Side-chain preferences of a nanobody against a Fibrobacter DUF6884 protein

An isoleucine on a strand near the target's N terminus lay beneath three consecutive CDR2 residues of the starting nanobody, in a site that also took in loops and a helix. The target was a DUF6884 domain-containing protein from an unclassified Fibrobacter, possibly represented by a single domain.

Target sequence: MGRIIGLVACSKKKNPEAASDKDKAFPAQDMYKGNIFLKSREYAETNCDDWFILSGKYGLLEKNEEISYYNSYLKDKPAAARREWCTDVLRALEKKGFDLKEDFFIILGGFPYYEYLQKHLNGRVFKCYSGGIYLDTIKDEFFLWKMPQS

Starting nanobody: EVQLVESGGGVVQPGRSLRLSCAASGFAFSFFNMHWVRQAPGKGLEWIGYINLVGYTRYNPSLKSLVTISRDDSTNTLYLQMNSLRAEDTAIYYCAKKKLTRGGPSDLDGFGYWGKGTLVTVSS

Predicted complex (target, then binder):
Amino acid sequence: MGRIIGLVACSKKKNPEAASDKDKAFPAQDMYKGNIFLKSREYAETNCDDWFILSGKYGLLEKNEEISYYNSYLKDKPAAARREWCTDVLRALEKKGFDLKEDFFIILGGFPYYEYLQKHLNGRVFKCYSGGIYLDTIKDEFFLWKMPQS
Amino acid sequence: EVQLVESGGGVVQPGRSLRLSCAASGFAFSFFNMHWVRQAPGKGLEWIGYINLVGYTRYNPSLKSLVTISRDDSTNTLYLQMNSLRAEDTAIYYCAKKKLTRGGPSDLDGFGYWGKGTLVTVSS
């Protein structure tokens, strides 16, 4: 009770070493190199009791689970596949012993990651755009930070 | 920039209670865990506890019965209530915000944002 669980969306930008050697495995937390991921990881590590990665390919990942390079993005999938992905993530959370209604989840990610998940989890969404992280579920109180648009 | 300013310290007699305050600015206070840490004369830093963004607290087991941490997100203020003070509770008390995740929530190397501290002296 009172436990806060971070769900951090992966990034498109990946570990260059993994891209150059596709058979080599890395801990999931070391695979993703996008600035939004790195900032979201920092937040989760300093403010959540535990955290997991939301991967478009793998669903729910442990931060130390070893994975190899991949090129599959949730935003590029049709809605049916995104809903199925959400179901798989929810099932994985329950299998780990989390109560979706009693535990408190913070989703740090963009629309494809939170659109279906937020309907089934007790918690908050820290919405992320390509330009930054916004805490727009808490109106007028805070933006975590904003990245420049390129 | 992150700023943390503690207040409420002073000289108190043993057995008395004291409430310390920490005024926070420069960050979105309500979205971060906040910690209290103290340093007794000639001793190292001792983690007291934290309060998370939904108000749940965790304490150093050796201090759990003596302290209560609370927060007021509308005024960006963190509080430490200390009861039944003893001479060994004489210390500089700091509020702190984590910057690094080295170890668990009590890992003192992870605090990158500290107040100047407020001195509490428990003396007859």

All structures and binding outcomes were computed predictions, with no measured affinities to support them. Residues were numbered sequentially along each chain, without an antibody numbering scheme.

The first trial changed alanine 28 to arginine in CDR1, where the methyl group had rested on target Phe142. The variant ranked lower than the starting design, which remained the baseline. It could not be placed reliably, perhaps because a long, charged side chain suited this aromatic neighbor poorly.

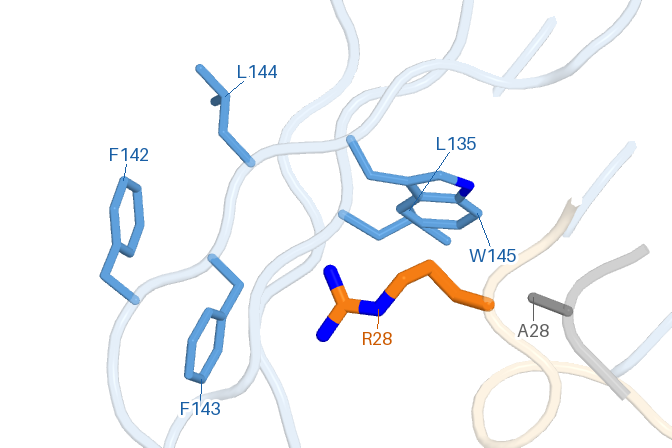
Alanine 28 to arginine near target Phe142 and Leu144, with the old side chain gray, the new one orange and target residues blue. Dashes in these pictures mark polar contacts in a single prediction; a bond that most other predictions lack is treated as absent in the text.

The second trial combined tyrosine 50 to tryptophan with leucine 53 to glutamine, both in CDR2. The tyrosine had hydrogen-bonded to target Asp49, and the leucine had covered target Ile4, Phe104 and Ile106. Predicted binding was greatly reduced, and no dependable pose emerged. Losing the hydroxyl or putting an amide on a nonpolar patch could each have been responsible.

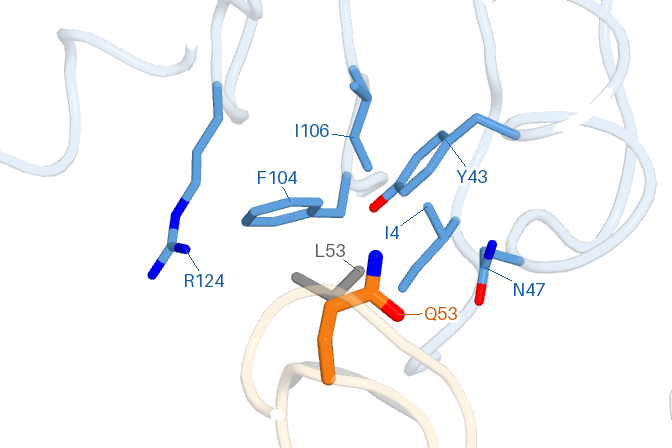
Leucine 53 to glutamine, overlaid on the earlier pose, with target Ile4, Phe104 and Ile106.

The third trial swapped asparagine 33 to serine in CDR1. The asparagine had lain against target Asn47 and hydrogen-bonded to it through the binder backbone. The swap was computed to be unfavorable and left the pose uncertain. Serine retains the same backbone groups, so lost side-chain contact was a plausible cause.

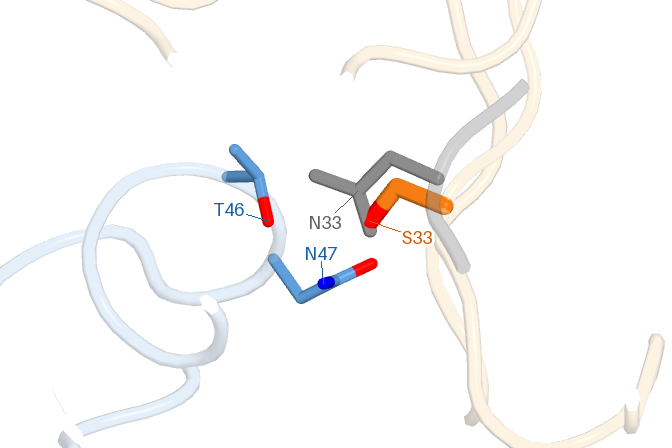
Asparagine 33 to serine beside target Thr46 and Asn47.

The fourth trial changed valine 54 to isoleucine, at a CDR2 position touching target Ile4 and Phe104. Predicted binding improved, and this variant became the baseline. Isoleucine kept both contacts and also reached target Gly2, suggesting that one extra carbon filled the edge of the hydrophobic patch more completely.

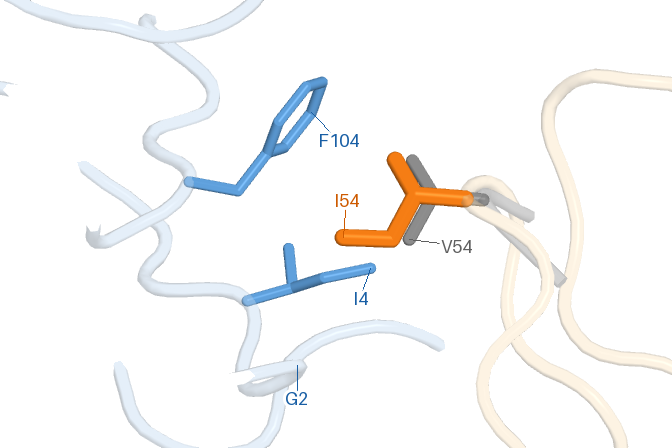
Valine 54 to isoleucine with target Gly2, Ile4 and Phe104.

The fifth trial changed that isoleucine 54 to proline, together with leucine 100 to phenylalanine and arginine 102 to tryptophan in CDR3. The leucine had grazed target Thr46, and the arginine had formed a salt bridge with target Glu45. This combination ranked far lower and gave no trustworthy pose. Proline may have distorted CDR2, and tryptophan could not preserve the charge pair, but these effects were not separated.

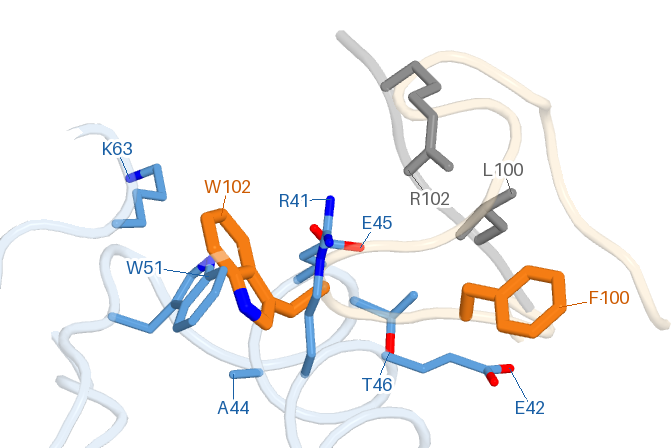
Arginine 102 to tryptophan and leucine 100 to phenylalanine, overlaid on the earlier pose near target Glu45 and Thr46.

The sixth trial paired leucine 53 to isoleucine with leucine 100 to tyrosine. In the baseline, the former met target Ile4 and Ile106, while the latter skimmed target Thr46. The variant was expected to be a stronger binder, and both swaps were carried forward. Binder Ile53 retained only the Ile4 contact, and Tyr100 stayed marginal, so the contacts did not explain the gain.

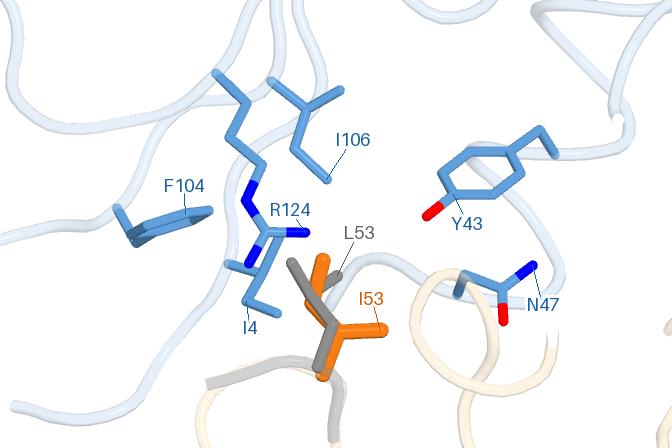
Leucine 53 to isoleucine among target Ile4, Phe104 and Ile106.

The seventh trial altered CDR3, changing threonine 101 to alanine, leucine 108 to isoleucine and aspartate 109 to serine. Only the threonine had a steady partner, target Glu45. The design ranked higher and became the baseline. Alanine still met Glu45, the other two residues remained without lasting contacts, and binder Phe31 gained contact with target Leu144. An indirect effect on loop shape was possible, although no single swap could be credited.

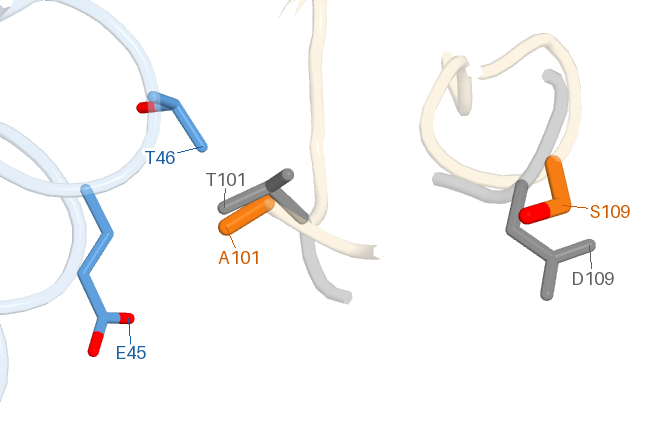
Threonine 101 to alanine and aspartate 109 to serine, with target Glu45 and Thr46.

The eighth trial swapped asparagine 52 to leucine in CDR2. The asparagine had hydrogen-bonded to the backbone of target Gly2 while leaning on Ile4. This was predicted to be very harmful. Leucine still touched Ile4, but the hydrogen bond vanished, as did the contacts of binder Ile54 with target Gly2 and binder Phe31 with target Leu144. The amide probably positioned the loop in a way that a similarly sized hydrocarbon could not.

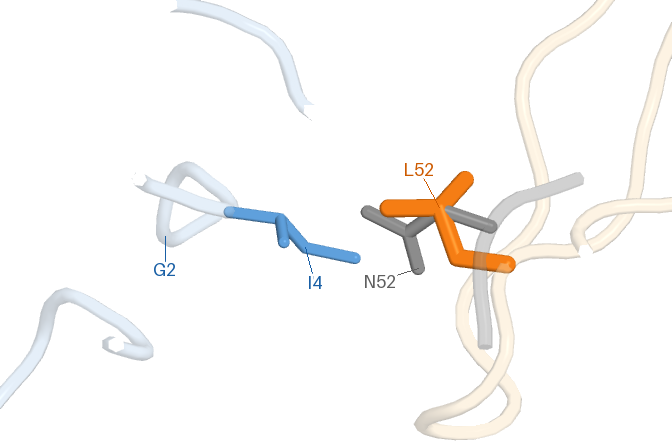
Asparagine 52 to leucine beside target Gly2 and Ile4.

The ninth trial combined tyrosine 56 to phenylalanine, tyrosine 100 to arginine and alanine 101 to proline. Binder Tyr56, in CDR2, had covered target Met1 and Gly2, while Tyr100 brushed target Thr46 and Ala101 met target Glu45. Predicted binding was reduced. Those contacts persisted and proline added Thr46, but the nanobody shifted, and its Phe31 traded target Leu144 for Tyr134. The displacement may have mattered, though its source was unresolved.

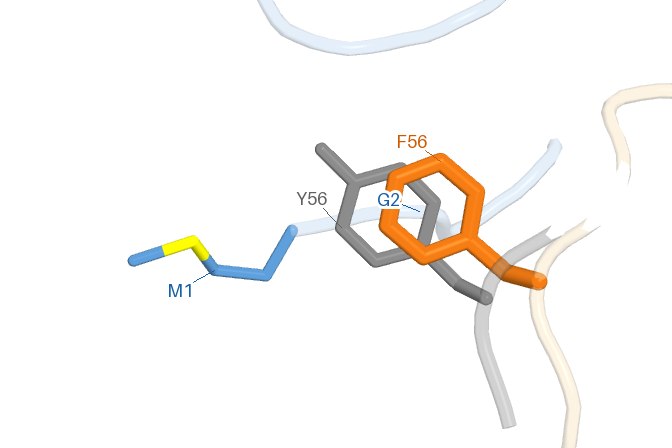
Tyrosine 56 to phenylalanine with target Met1 and Gly2.

The tenth trial changed phenylalanine 32 to asparagine in CDR1, where the ring had rested against target Tyr43. The result was computed to be strongly unfavorable. Asparagine made only glancing contact with target Asn47, and a new contact between binder Ile53 and target Ile106 did not compensate. Aromatic packing against the helix therefore appeared important.

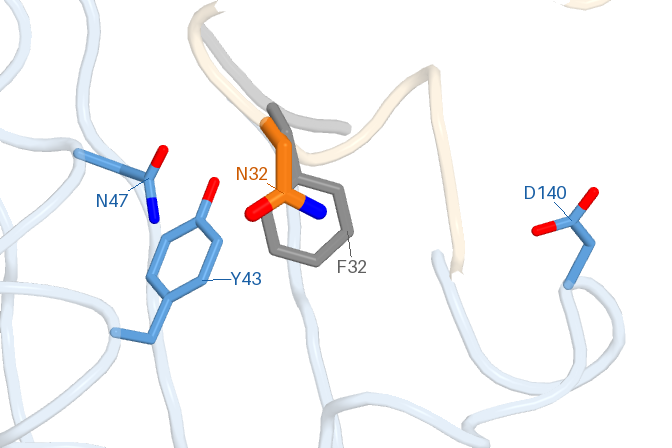
Phenylalanine 32 to asparagine near target Tyr43 and Asn47.

The eleventh trial joined isoleucine 54 to glutamine with lysine 98 to glutamate. The isoleucine had contacted target Gly2, Ile4 and Phe104, and the CDR3 lysine had lain along target Thr46. A much weaker binder was expected, and its placement was uncertain. Polarity on the hydrophobic patch, or a negative charge near target Glu45, might have accounted for this.

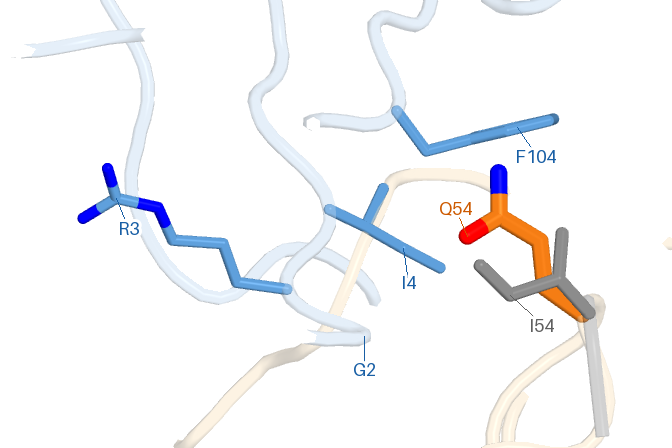
Isoleucine 54 to glutamine, overlaid on the earlier pose, with target Gly2, Ile4 and Phe104.

The twelfth trial changed serine 30 to proline, isoleucine 53 to leucine and tyrosine 56 to arginine. The CDR1 serine had no consistent partner, the isoleucine touched target Ile4, and the tyrosine covered target Met1 and Gly2. Predicted binding was essentially unchanged, so the baseline stood. Proline found no steady partner either, leucine added target Phe104 and Ile106, and arginine left Met1 but hydrogen-bonded to the Gly2 backbone. Binder Asn52 lost its own bond to Gly2, Ile54 lost touch with that glycine, and the CDR1 phenylalanines rearranged their contacts. Gains and losses may have cancelled.

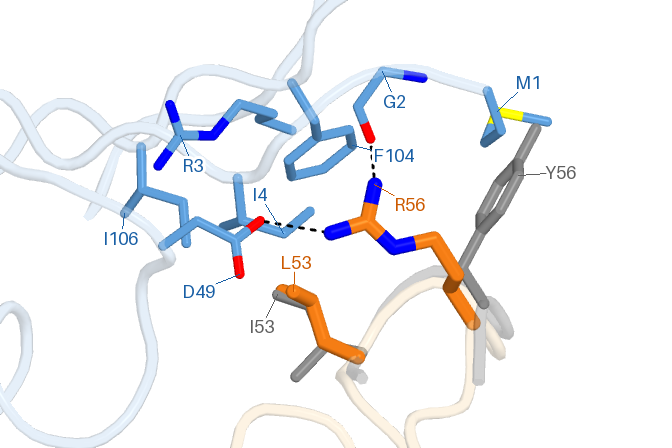
Isoleucine 53 to leucine and tyrosine 56 to arginine, with target Met1, Gly2, Ile4, Phe104 and Ile106.

The thirteenth trial paired isoleucine 54 to glutamine with arginine 58 to isoleucine in CDR2. Binder Ile54 had sat on target Gly2, Ile4 and Phe104, whereas Arg58 lightly touched target Met1, Gly2, Arg3 and Asp49. The variant ranked far lower. In a shifted pose, glutamine kept Ile4 and Phe104 but lost Gly2, Ile58 made no stable contact, and binder Phe31 left target Leu144. Burying an amide was probably costly, although removing a positive charge near Asp49 could also have contributed.

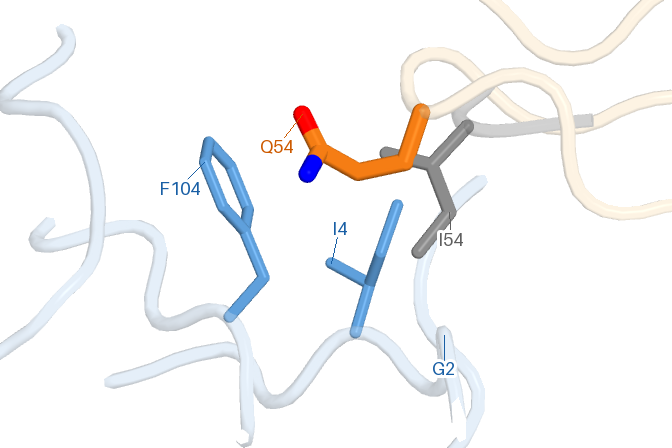
Isoleucine 54 to glutamine against target Gly2, Ile4 and Phe104.

The fourteenth trial returned tyrosine 100 to leucine, where the ring had only brushed target Thr46. The swap was predicted to be harmless but offered no gain, and tyrosine was retained. Leucine was equally peripheral, although the pose shifted and binder Phe31 lost target Leu144. This suggested that Ile53 had mattered more than Tyr100 in the sixth trial.

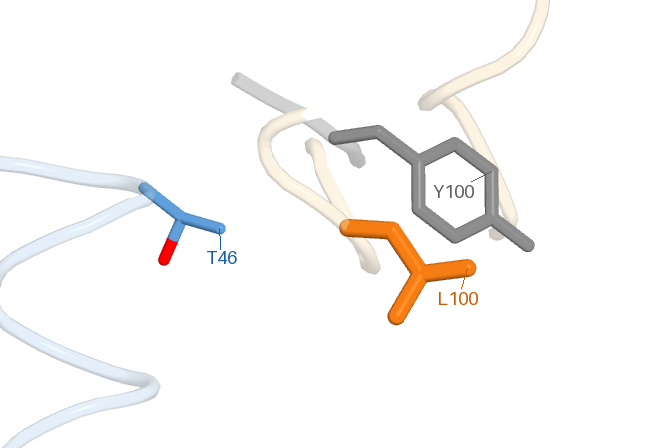
Tyrosine 100 to leucine beside target Thr46.

The fifteenth trial combined phenylalanine 32 to isoleucine, isoleucine 53 to aspartate and tyrosine 56 to phenylalanine. Their target partners had been Tyr43, Ile4 and the Met1–Gly2 pair, respectively. Predicted binding was sharply reduced, with no credible pose. A carboxylate against Ile4 and the missing ring at Tyr43 were both plausible causes.

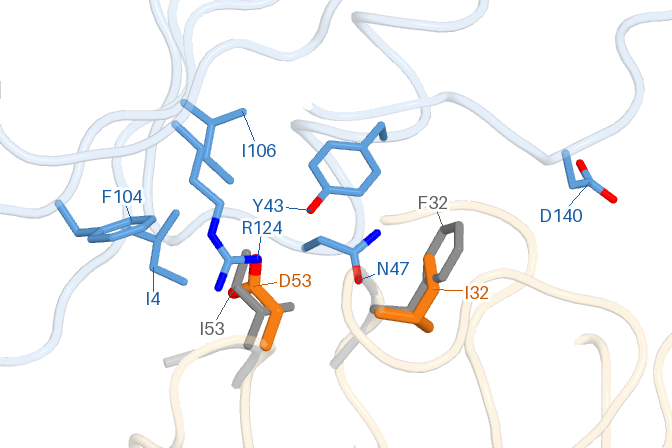
Isoleucine 53 to aspartate and phenylalanine 32 to isoleucine, overlaid on the earlier pose near target Ile4 and Tyr43.

The best design was thus that of the seventh trial, which ranked far higher than the start and had a confidently predicted interface. It carried Ile53, Ile54, Tyr100, Ala101, Ile108 and Ser109.

Final nanobody: EVQLVESGGGVVQPGRSLRLSCAASGFAFSFFNMHWVRQAPGKGLEWIGYINIIGYTRYNPSLKSLVTISRDDSTNTLYLQMNSLRAEDTAIYYCAKKKYARGGPSDISGFGYWGKGTLVTVSS

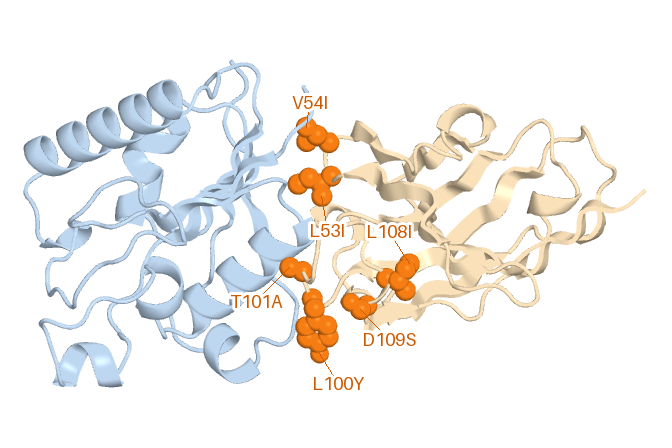
The final complex, with the target pale blue, the binder pale orange and side chains differing from the start as orange spheres.

Overall, the predictions favored branched aliphatic residues at binder positions 53 and 54 over the target's Ile4 and Phe104 patch, with isoleucine preferred to valine at 54. Single swaps also supported keeping the Asn52 amide at the target Gly2 backbone, the Phe32 ring against target Tyr43, Asn33 beside target Asn47, and alanine rather than arginine at 28. The modelled interface further used hydrogen bonds from binder Tyr50, Tyr113 and the Phe31 backbone to target Asp49, Asp140 and Tyr43, respectively, while binder Tyr56 covered the target's N terminus and Lys98 and Ala101 lined its helix. Position 100 accepted leucine or tyrosine. The predictions disfavored polar or charged residues at 53 and 54, proline at 54, and loss of the positive charges at 58, 98 and 102, although these warnings rested on combined swaps.